Ranked variants of a nanobody against an Azotobacter phage repressor

Target, phage repressor protein C from Azotobacter (possibly a single domain of it): MSTWYEQAKARMRERQISQEQMAERMGVTQGAIGHWLNGRREPKLEVINQMLELLDLPPLVVTAPPAESEETPLVHEGKLEPSAFRRAPMKGIAQLGPDGYWDVLDYADGWVDIPSSDPDAYSLRVRGDSMSPAIRDGWAIWCEPNRDPVSGEYVMVRRTNGQQMVKELLYANSECVSLMSINASYGRLTIPWSEIEHIHPVGGIVPPSKISY

Starting nanobody (VHH): EVQLLESGGGEVQPGGSLRLSCAASGFLVMFSNMSWYRQAPGKQREWVSIIKITGSTEYAESVKGRFTISRDNAKNTLYLQMSSLRAEDTAVYYCARLSSGYTNVDVPENYIYWGQGTLVTVKP

The predicted pose of the binder on its target:
């Protein structure tokens, strides 16, 4: 599966656009363009989409909260009405393997009360410390499977081969999803849609004292 | 604030073609398993086709080879291309989002969002 910068590089070659010319069009240095096109550094999504537009390539999808991303009034700050909390049933125990891959064990008791309107919201108990301190042993995560994932937030991904993982969502396009490992030493993973069975936003991480039985 | 708006229905002669569209707002089609359903007068809703988040597609036997489901993730729109239409294809056509994690596509209760429907009439 081609990444965005591989597609951009190929289109530049096809149209005989040099890195110097692209740098001029974008108002950046040629060195920055080279780092981006070789995958050494990633610019902000807006800059990526500026380059893709100049190349007549589809933009990367901005994953923001639907319908309200830029127009939500700040007048709501400091006022929180408790909506009805939902019980997110514990669907299992996620045992963390190296680099954030998971086994979901079949059975766990309990639930977590969460502020979600997703009727299919669920939780997973976390076992192991491979993602510590971000996600600790004995803690739980909860997921909203019917809500859209949001760039910069964690997602629970199940691949068609049965692998499961929690990663940060970077972006998506019509062909793939780009993820960042929570442990920085493992870096980025780009997965084609054909290999993604589920992708569910993680709505929160909660300590054991918030798990009810 | 979730909306699914079907369009493209109408009258057509047998053997003809139509293309239905379903414009989604309030959620992204690219993260969704999306189906078309239909309901003929006096009958229960019948599953027609699904396109999954993976891009894979499945069809009811009655429409296989004649209908093609597709999506345009950039336009947040689902499509159903219908060809070789028959009188028995006359129905109100609905698009719907399958609740995530469900696999039984032909159970209407497994769908979280539904459109209003668009009428397709194939003249006898």
């Amino acid at each position: 599966m081609s990444t965005w910068y591989e597609q951009a590089k190929a289109r530049m070659r096809e149209r005989q656009i040099s890195q110097e010319q692209m740098a001029e069009r974008m108002g950046v240095t040629q060195g920055a363009i080279g780092h981006w096109l070789n995958g050494r550094r990633e610019p902000k999504l807006e800059v990526i989409n500026q380059m893709l537009e100049l190349l007549d390539l589809p933009p990367l999808v901005v994953t923001a909260p639907p319908a309200e991303s830029e127009e939500t009034p700040l007048v709501h700050e400091g006022k929180l009405e408790p909506s009805a909390f939902r019980r997110a049933p514990m669907k299992g125990i996620a045992q963390l393997g190296p680099d954030g891959y998971w086994d979901v064990l079949d059975y766990a008791d309990g639930w977590v009360d969460i502020p979600s309107s997703d009727p299919d919201a669920y939780s997973l108990r976390v076992r192991g410390d491979s993602m510590s301190p971000a996600i600790r042993d004995g803690w739980a995560i909860w997921c909203e499977p019917n809500r859209d994932p949001v760039s910069g937030e964690y997602v629970m991904v199940r691949r068609t081969n049965g692998q499961q993982m929690v990663k940060e969502l970077l972006y998506a396009n019509s062909e793939c999803v780009s993820l960042m490992s929570i442990n920085a030493s493992y870096g980025r993973l780009t997965i084609p849609w054909s290999e993604i069975e589920h992708i569910h936003p993680v709505g929160g991480i909660v300590p054991p004292s918030k798990i009810s039985y | 604030e979730v909306q699914l708006l079907e369009s493209g229905g109408g009258e057509v002669q047998p053997g003809g073609s139509l293309r239905l569209s379903c414009a989604a707002s309030g959620f992204l089609v690219m993260f969704s398993n999306m189906s078309w359903y239909r309901q003929a007068p006096g009958k229960q809703r019948e599953w027609v086709s699904i396109i999954k988040i993976t891009g894979s597609t499945e069809y009811a036997e009655s429409v296989k080879g004649r209908f093609t489901i597709s999506r345009d993730n950039a336009k947040n729109t689902l499509y159903l291309q219908m060809s070789s239409l028959r009188a028995e294809d006359t129905a109100v056509y609905y698009c719907a989002r399958l609740s995530s994690g469900y696999t039984n596509v032909d159970v209407p209760e497994n769908y979280i969002y539904w459109g209003q429907g668009t009428l397709v009439t194939v003249k006898p």

The site is mostly strand and loop. The binder's CDR1 and CDR2 gather around target Trp193 and nearby nonpolar residues, including Pro149, Ile196 and Ile199. CDR3 lies on a more polar patch formed by target Pro119, Pro145, Asn146 and His200. Numbering is sequential along each chain and follows no antibody scheme.

All structures and binding outcomes here are computational estimates, and none has been measured. Each trial makes one or two swaps in the working design, meaning the best binder so far, and is compared with it.

Trial 1. Phe27Asn and Met30Leu go into CDR1, where Phe27 only grazes target Asp148 and Met30 rests against target Val61 and Trp193. The pair is predicted to bind worse. Asn27 meets target Thr63 and makes a backbone hydrogen bond to Asp148, but Leu30 no longer reaches Val61. Among other shifts, binder Leu28 and Thr54 lose packing. The shorter reach of leucine may matter, though the two swaps cannot be judged separately.

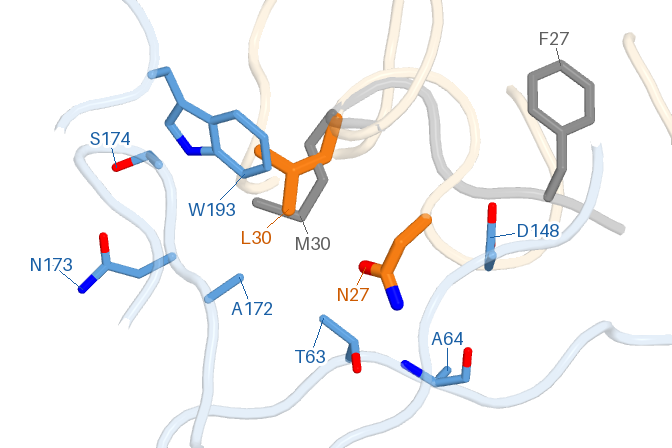
Met30Leu and Phe27Asn near target Thr63, Asp148 and Trp193, with old side chains in gray, new ones in orange and target residues in blue. The close-ups each come from a single predicted structure, whose polar contacts are dashed; some don't hold up in repeat predictions, and the text doesn't count them.

Trial 2. Ser100Asp changes a CDR3 serine that touches target Pro145, hydrogen-bonds to His200 and makes a backbone hydrogen bond to Asn146. Computed binding goes down. Aspartate keeps those contacts, while binder Arg97 trades its bond to the Asn146 backbone for a salt bridge with target Asp148. One possible cost is that a carboxylate is harder to strip of water than a hydroxyl.

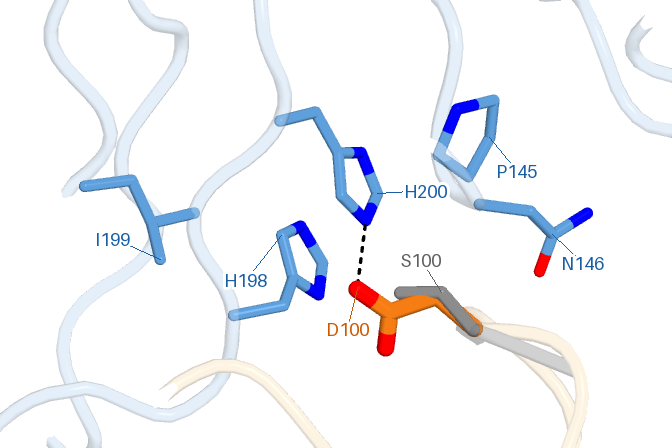
Ser100Asp with target Pro145, Asn146 and His200.

Trial 3. Arg97Gln replaces the CDR3 arginine that lies against target Asn146 and hydrogen-bonds to its backbone. The swap is predicted to impair binding. Glutamine finds no lasting contact, probably because it is shorter and lacks the positive charge that suits the neighborhood of target Asp148.

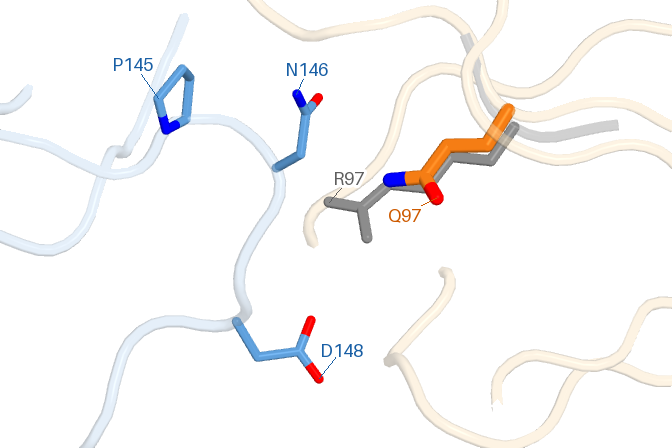
Arg97Gln beside target Pro145, Asn146 and Asp148.

Trial 4. Gly101Leu adds a side chain at a CDR3 position that has no consistent contact with the target. This variant is predicted to bind better, and Leu101 joins the working design. The leucine settles against target Asp120, Tyr122 and Pro145, and binder Ser99 gains a hydrogen bond to target Asn146. The tyrosine and proline rings likely offer nonpolar surface that glycine leaves uncovered.

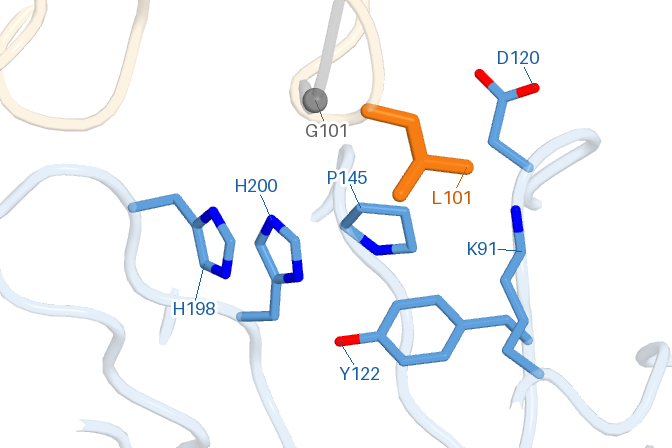
Gly101Leu among target Asp120, Tyr122, Pro145 and His200.

Trial 5. Ile53Tyr puts an aromatic ring in CDR2, where isoleucine sits against target Trp193 and Ile196. Computed binding drops sharply. The complex cannot be modelled with confidence, so there are no new contacts to read. A long, rigid ring with a polar tip may fit poorly where a compact aliphatic group lies.

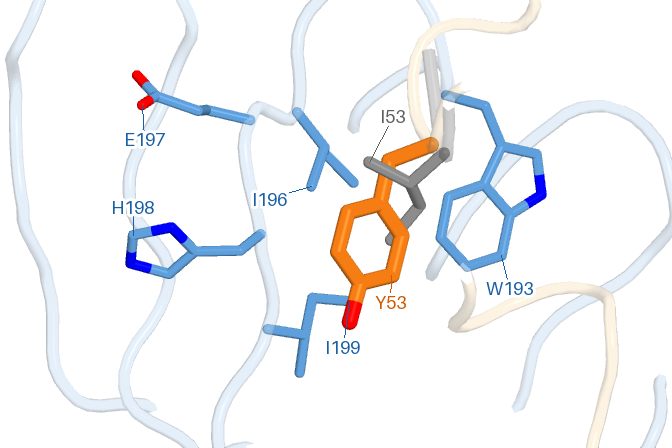
Ile53Tyr with target Trp193, Ile196 and Ile199.

Trial 6. Ser100His exchanges the serine touching target Pro145, Asn146 and His200 for a polar ring. The variant is predicted to bind much worse. No reliable placement on the target emerges, so it is only an inference that the imidazole disturbs the close hydrogen bonding that serine allows.

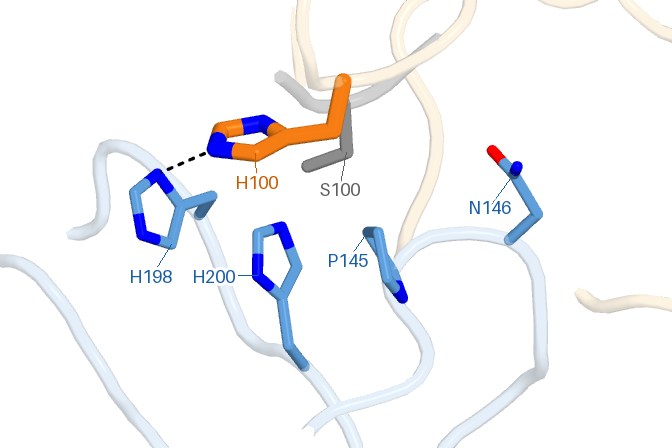
Ser100His near target Pro145, Asn146, His198 and His200.

Trial 7. Ile53Tyr and Ser100Val together alter the CDR2 contact with target Trp193 and Ile196 and the CDR3 contact with target Pro145, Asn146 and His200. The combination is predicted to impair binding severely, and its bound geometry is uncertain. Tyr53 alone already has that effect, so little can be concluded about valine at position 100.

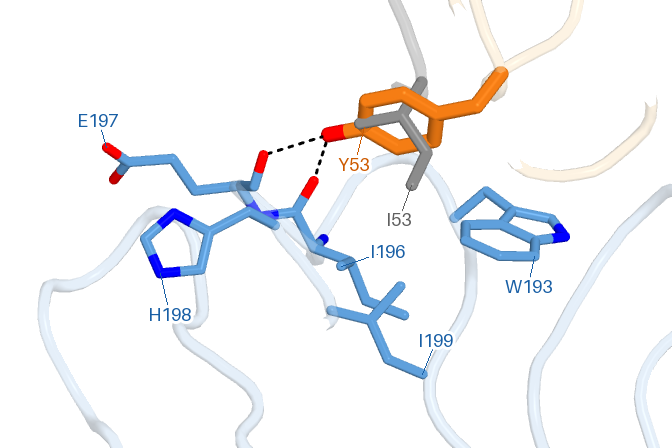
The Ile53Tyr swap of this pair, with target Trp193, Ile196 and Glu197.

Trial 8. Ser99Asp changes a CDR3 serine that hydrogen-bonds to target Asp120 and Asn146. Computed binding falls. The bond to Asn146 survives, but the new carboxylate sits close to that of Asp120. Replacing a hydrogen bond with repulsion between like charges is the likely cause.

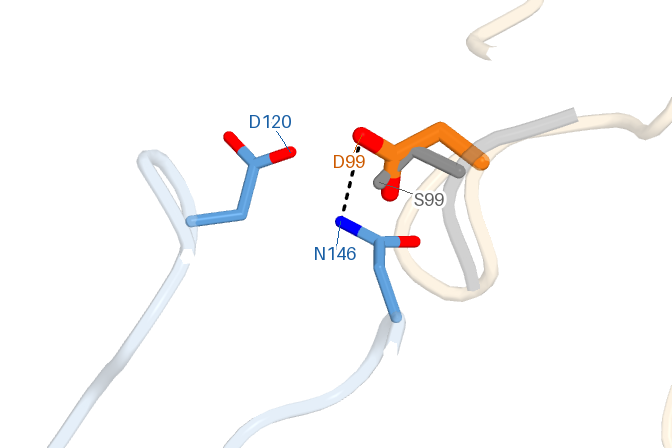
Ser99Asp beside target Asp120 and Asn146.

Trial 9. Thr54Val turns a hydroxyl into a methyl on the CDR2 residue that leans on target Ser194. The design is predicted to bind far worse. Valine still touches Ser194 and also reaches target Thr160, so the contacts do not explain the loss. The hydroxyl may suit these polar surroundings or help shape the loop.

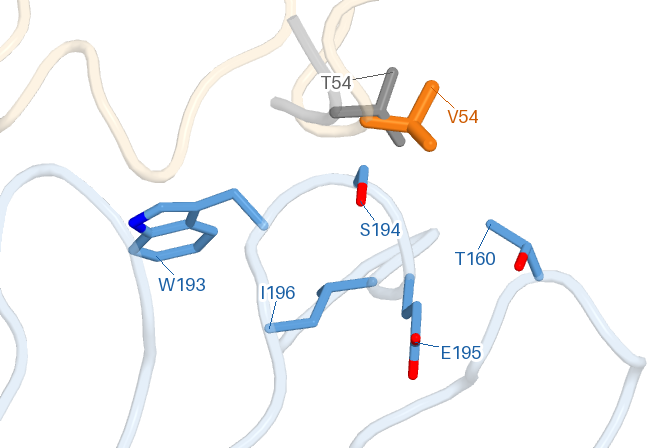
Thr54Val with target Thr160, Trp193 and Ser194.

Trial 10. Ile53Arg brings a long, charged side chain to the CDR2 position that contacts target Trp193 and Ile196. Computed binding goes down steeply, and no dependable model of the complex results. As with tyrosine, the likely problem is the loss of a compact hydrophobic fit against two nonpolar residues.

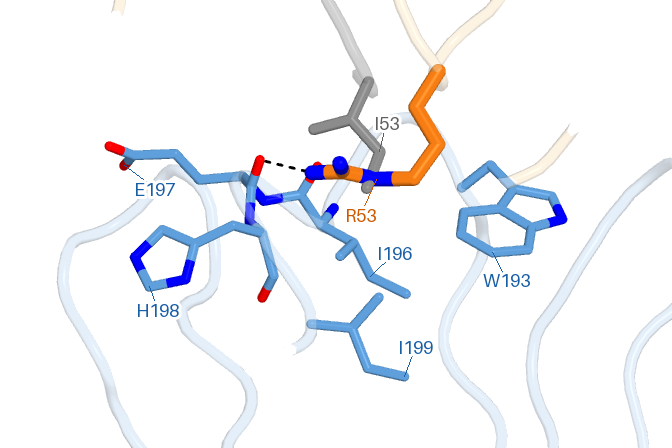
Ile53Arg near target Trp193, Ile196 and Glu197.

Trial 11. Ser100Tyr places a large aromatic where serine meets target Pro145, Asn146 and His200. It is predicted to bind worse. The ring lies against target Tyr122, Pro145, His198 and His200, but the serine's hydrogen bonds disappear. Binder Ser99 also loses its bond to Asn146, and binder Leu101 comes away from Tyr122 and Pro145. Tyrosine seems to take over surface that its neighbor already covers, at the expense of polar contacts.

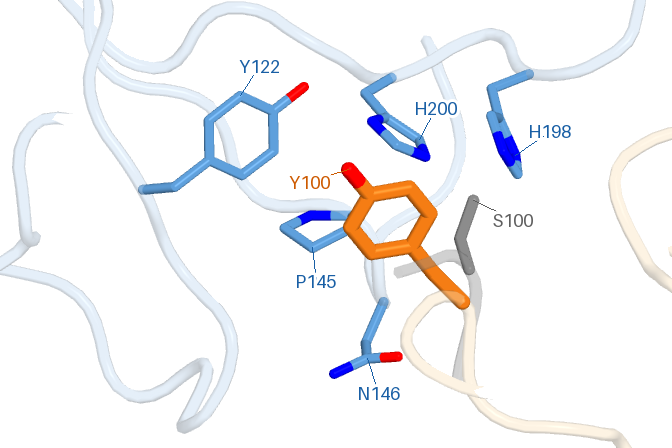
Ser100Tyr among target Tyr122, Pro145, His198 and His200.

Trial 12. Phe31Leu replaces the CDR1 ring nestled among target Thr63, Pro149, Trp193 and Ile199. The swap is predicted to impair binding greatly. Leucine touches target Asp148, Pro149 and Trp193 but misses Thr63 and Ile199, and the bond from binder Ser99 to target Asn146 is lost. Hydrophobicity alone appears insufficient here, and the reach and flat face of the ring probably matter.

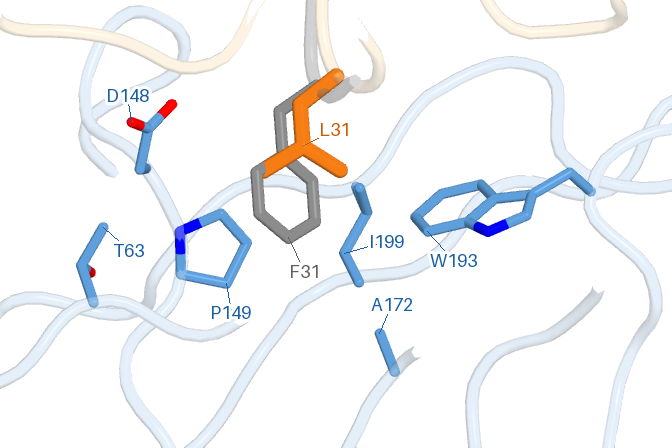
Phe31Leu with target Thr63, Pro149, Trp193 and Ile199.

Trial 13. Thr54Leu sets a larger nonpolar residue at the CDR2 contact with target Ser194. Computed binding falls a long way, and the binder cannot be placed with any certainty. Bulk may contribute, but valine also fares badly at about the size of threonine, which points to the missing hydroxyl as a shared cause.

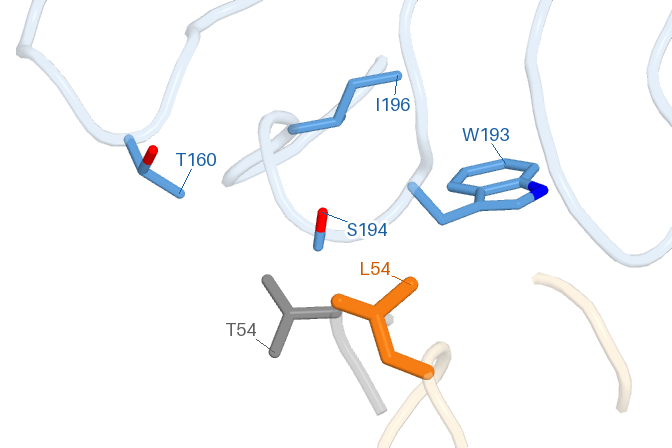
Thr54Leu near target Thr160, Trp193, Ser194 and Ile196.

Trial 14. Ser100Leu substitutes an aliphatic side chain for the serine that touches target Pro145 and bonds to Asn146 and His200. This variant is predicted to bind much worse, with no trustworthy bound arrangement. Leucine's side chain cannot hydrogen-bond to His200. Size alone does not explain the position, since the larger tyrosine costs less, but being small, neutral and polar seems to be serine's advantage.

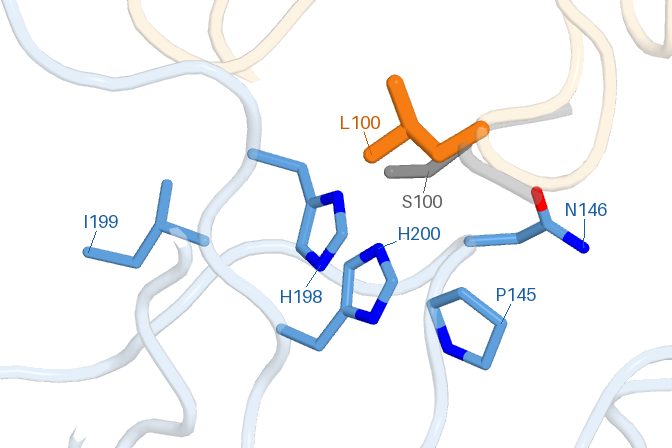
Ser100Leu beside target Pro145, Asn146 and His200.

Trial 15. Leu28His is paired with Ile53Arg. Leu28 in CDR1 touches target Thr63 and Asp148, with a backbone hydrogen bond to the latter, while Ile53 rests on target Trp193 and Ile196. Computed binding goes down. His28 adds a hydrogen bond to Asp148 but leaves Thr63. Arg53 keeps Trp193, gives up Ile196 and bonds to the backbone of target Glu197, while binder Phe31 slips off target Ile199. The loss is milder than with Ile53Arg alone, so His28 may partly compensate, though it is not tested by itself.

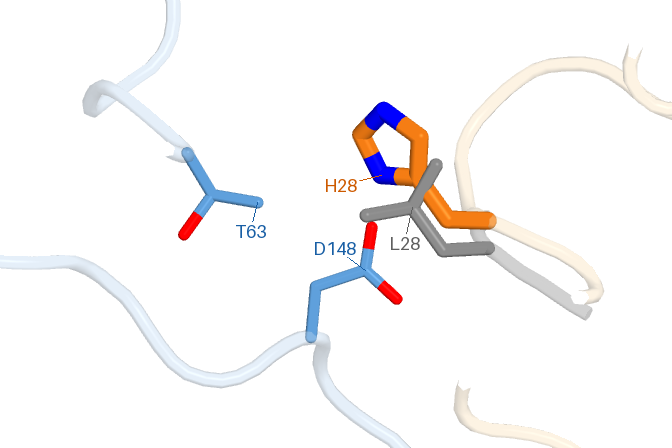
The Leu28His swap of this pair, with target Thr63 and Asp148.

Trial 16. Thr57Ile changes a CDR2 residue that makes no persistent contact with the target. The swap is predicted to improve binding, and the working design now carries Ile57 along with Leu101. Isoleucine makes no such contact either, so the interface offers no explanation. An indirect effect on the shape of CDR2 is possible.

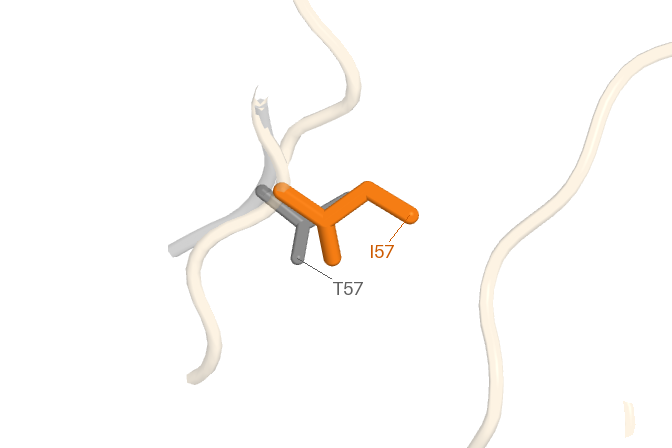
Thr57Ile, with no target residue near enough to be drawn.

Trial 17. Ser99Arg and Asn104Asp both go into CDR3, where Ser99 hydrogen-bonds to target Asp120 and Asn146 and Asn104 has no regular partner on the target. Computed binding goes up, and both swaps are kept. Arg99 forms a salt bridge with Asp120, and binder Arg97 gains one with target Asp148. Binder Leu101 exchanges its contact with Asp120 for one with target His200, while Asp104 stays unengaged. Charge pairing at position 99 is a plausible reason and agrees with the Ser99Asp result, but neither swap is tested alone.

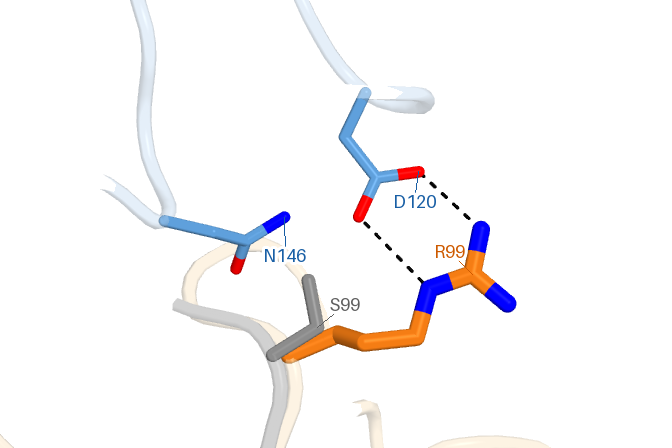
The Ser99Arg swap of this pair, with target Asp120 and Asn146.

The best design overall carries Thr57Ile, Ser99Arg, Gly101Leu and Asn104Asp. It is predicted to bind far better than the starting nanobody, and its interface is modelled with confidence.

Final sequence: EVQLLESGGGEVQPGGSLRLSCAASGFLVMFSNMSWYRQAPGKQREWVSIIKITGSIEYAESVKGRFTISRDNAKNTLYLQMSSLRAEDTAVYYCARLRSLYTDVDVPENYIYWGQGTLVTVKP

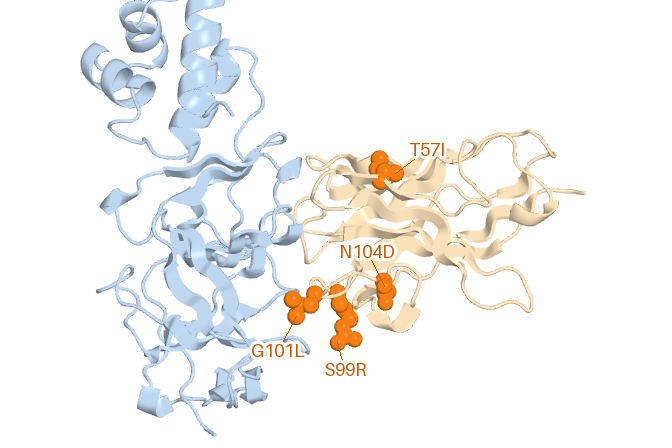
The whole final complex, with the target in pale blue, the binder in pale orange and the side chains that differ from the start as orange spheres.

Around target Trp193, the predictions favor closely fitted hydrophobic side chains on the binder: an aromatic Phe31 that reaches target Ile199, a compact Ile53, and perhaps Met30, which is only changed as part of a pair. Next to them, binder position 54 does best as threonine against target Ser194.

In CDR3, the predictions favor Arg97 and Arg99 opposite target Asp148 and Asp120, a small Ser100 that hydrogen-bonds to target Asn146 and His200, and a nonpolar Leu101 over target Tyr122 and Pro145. Away from the contacts, binder Ile57 is favored for unclear reasons, and the contribution of Asp104 is unknown.

The binder changes they disfavor are leucine for the ring at 31, long or polar-tipped side chains at 53, purely aliphatic ones at 54, glutamine at 97, negative charge at 99 or 100, and larger replacements for Ser100. On this surface, touching more of the target is not expected to help when it costs hydrogen bonds or packing already in place.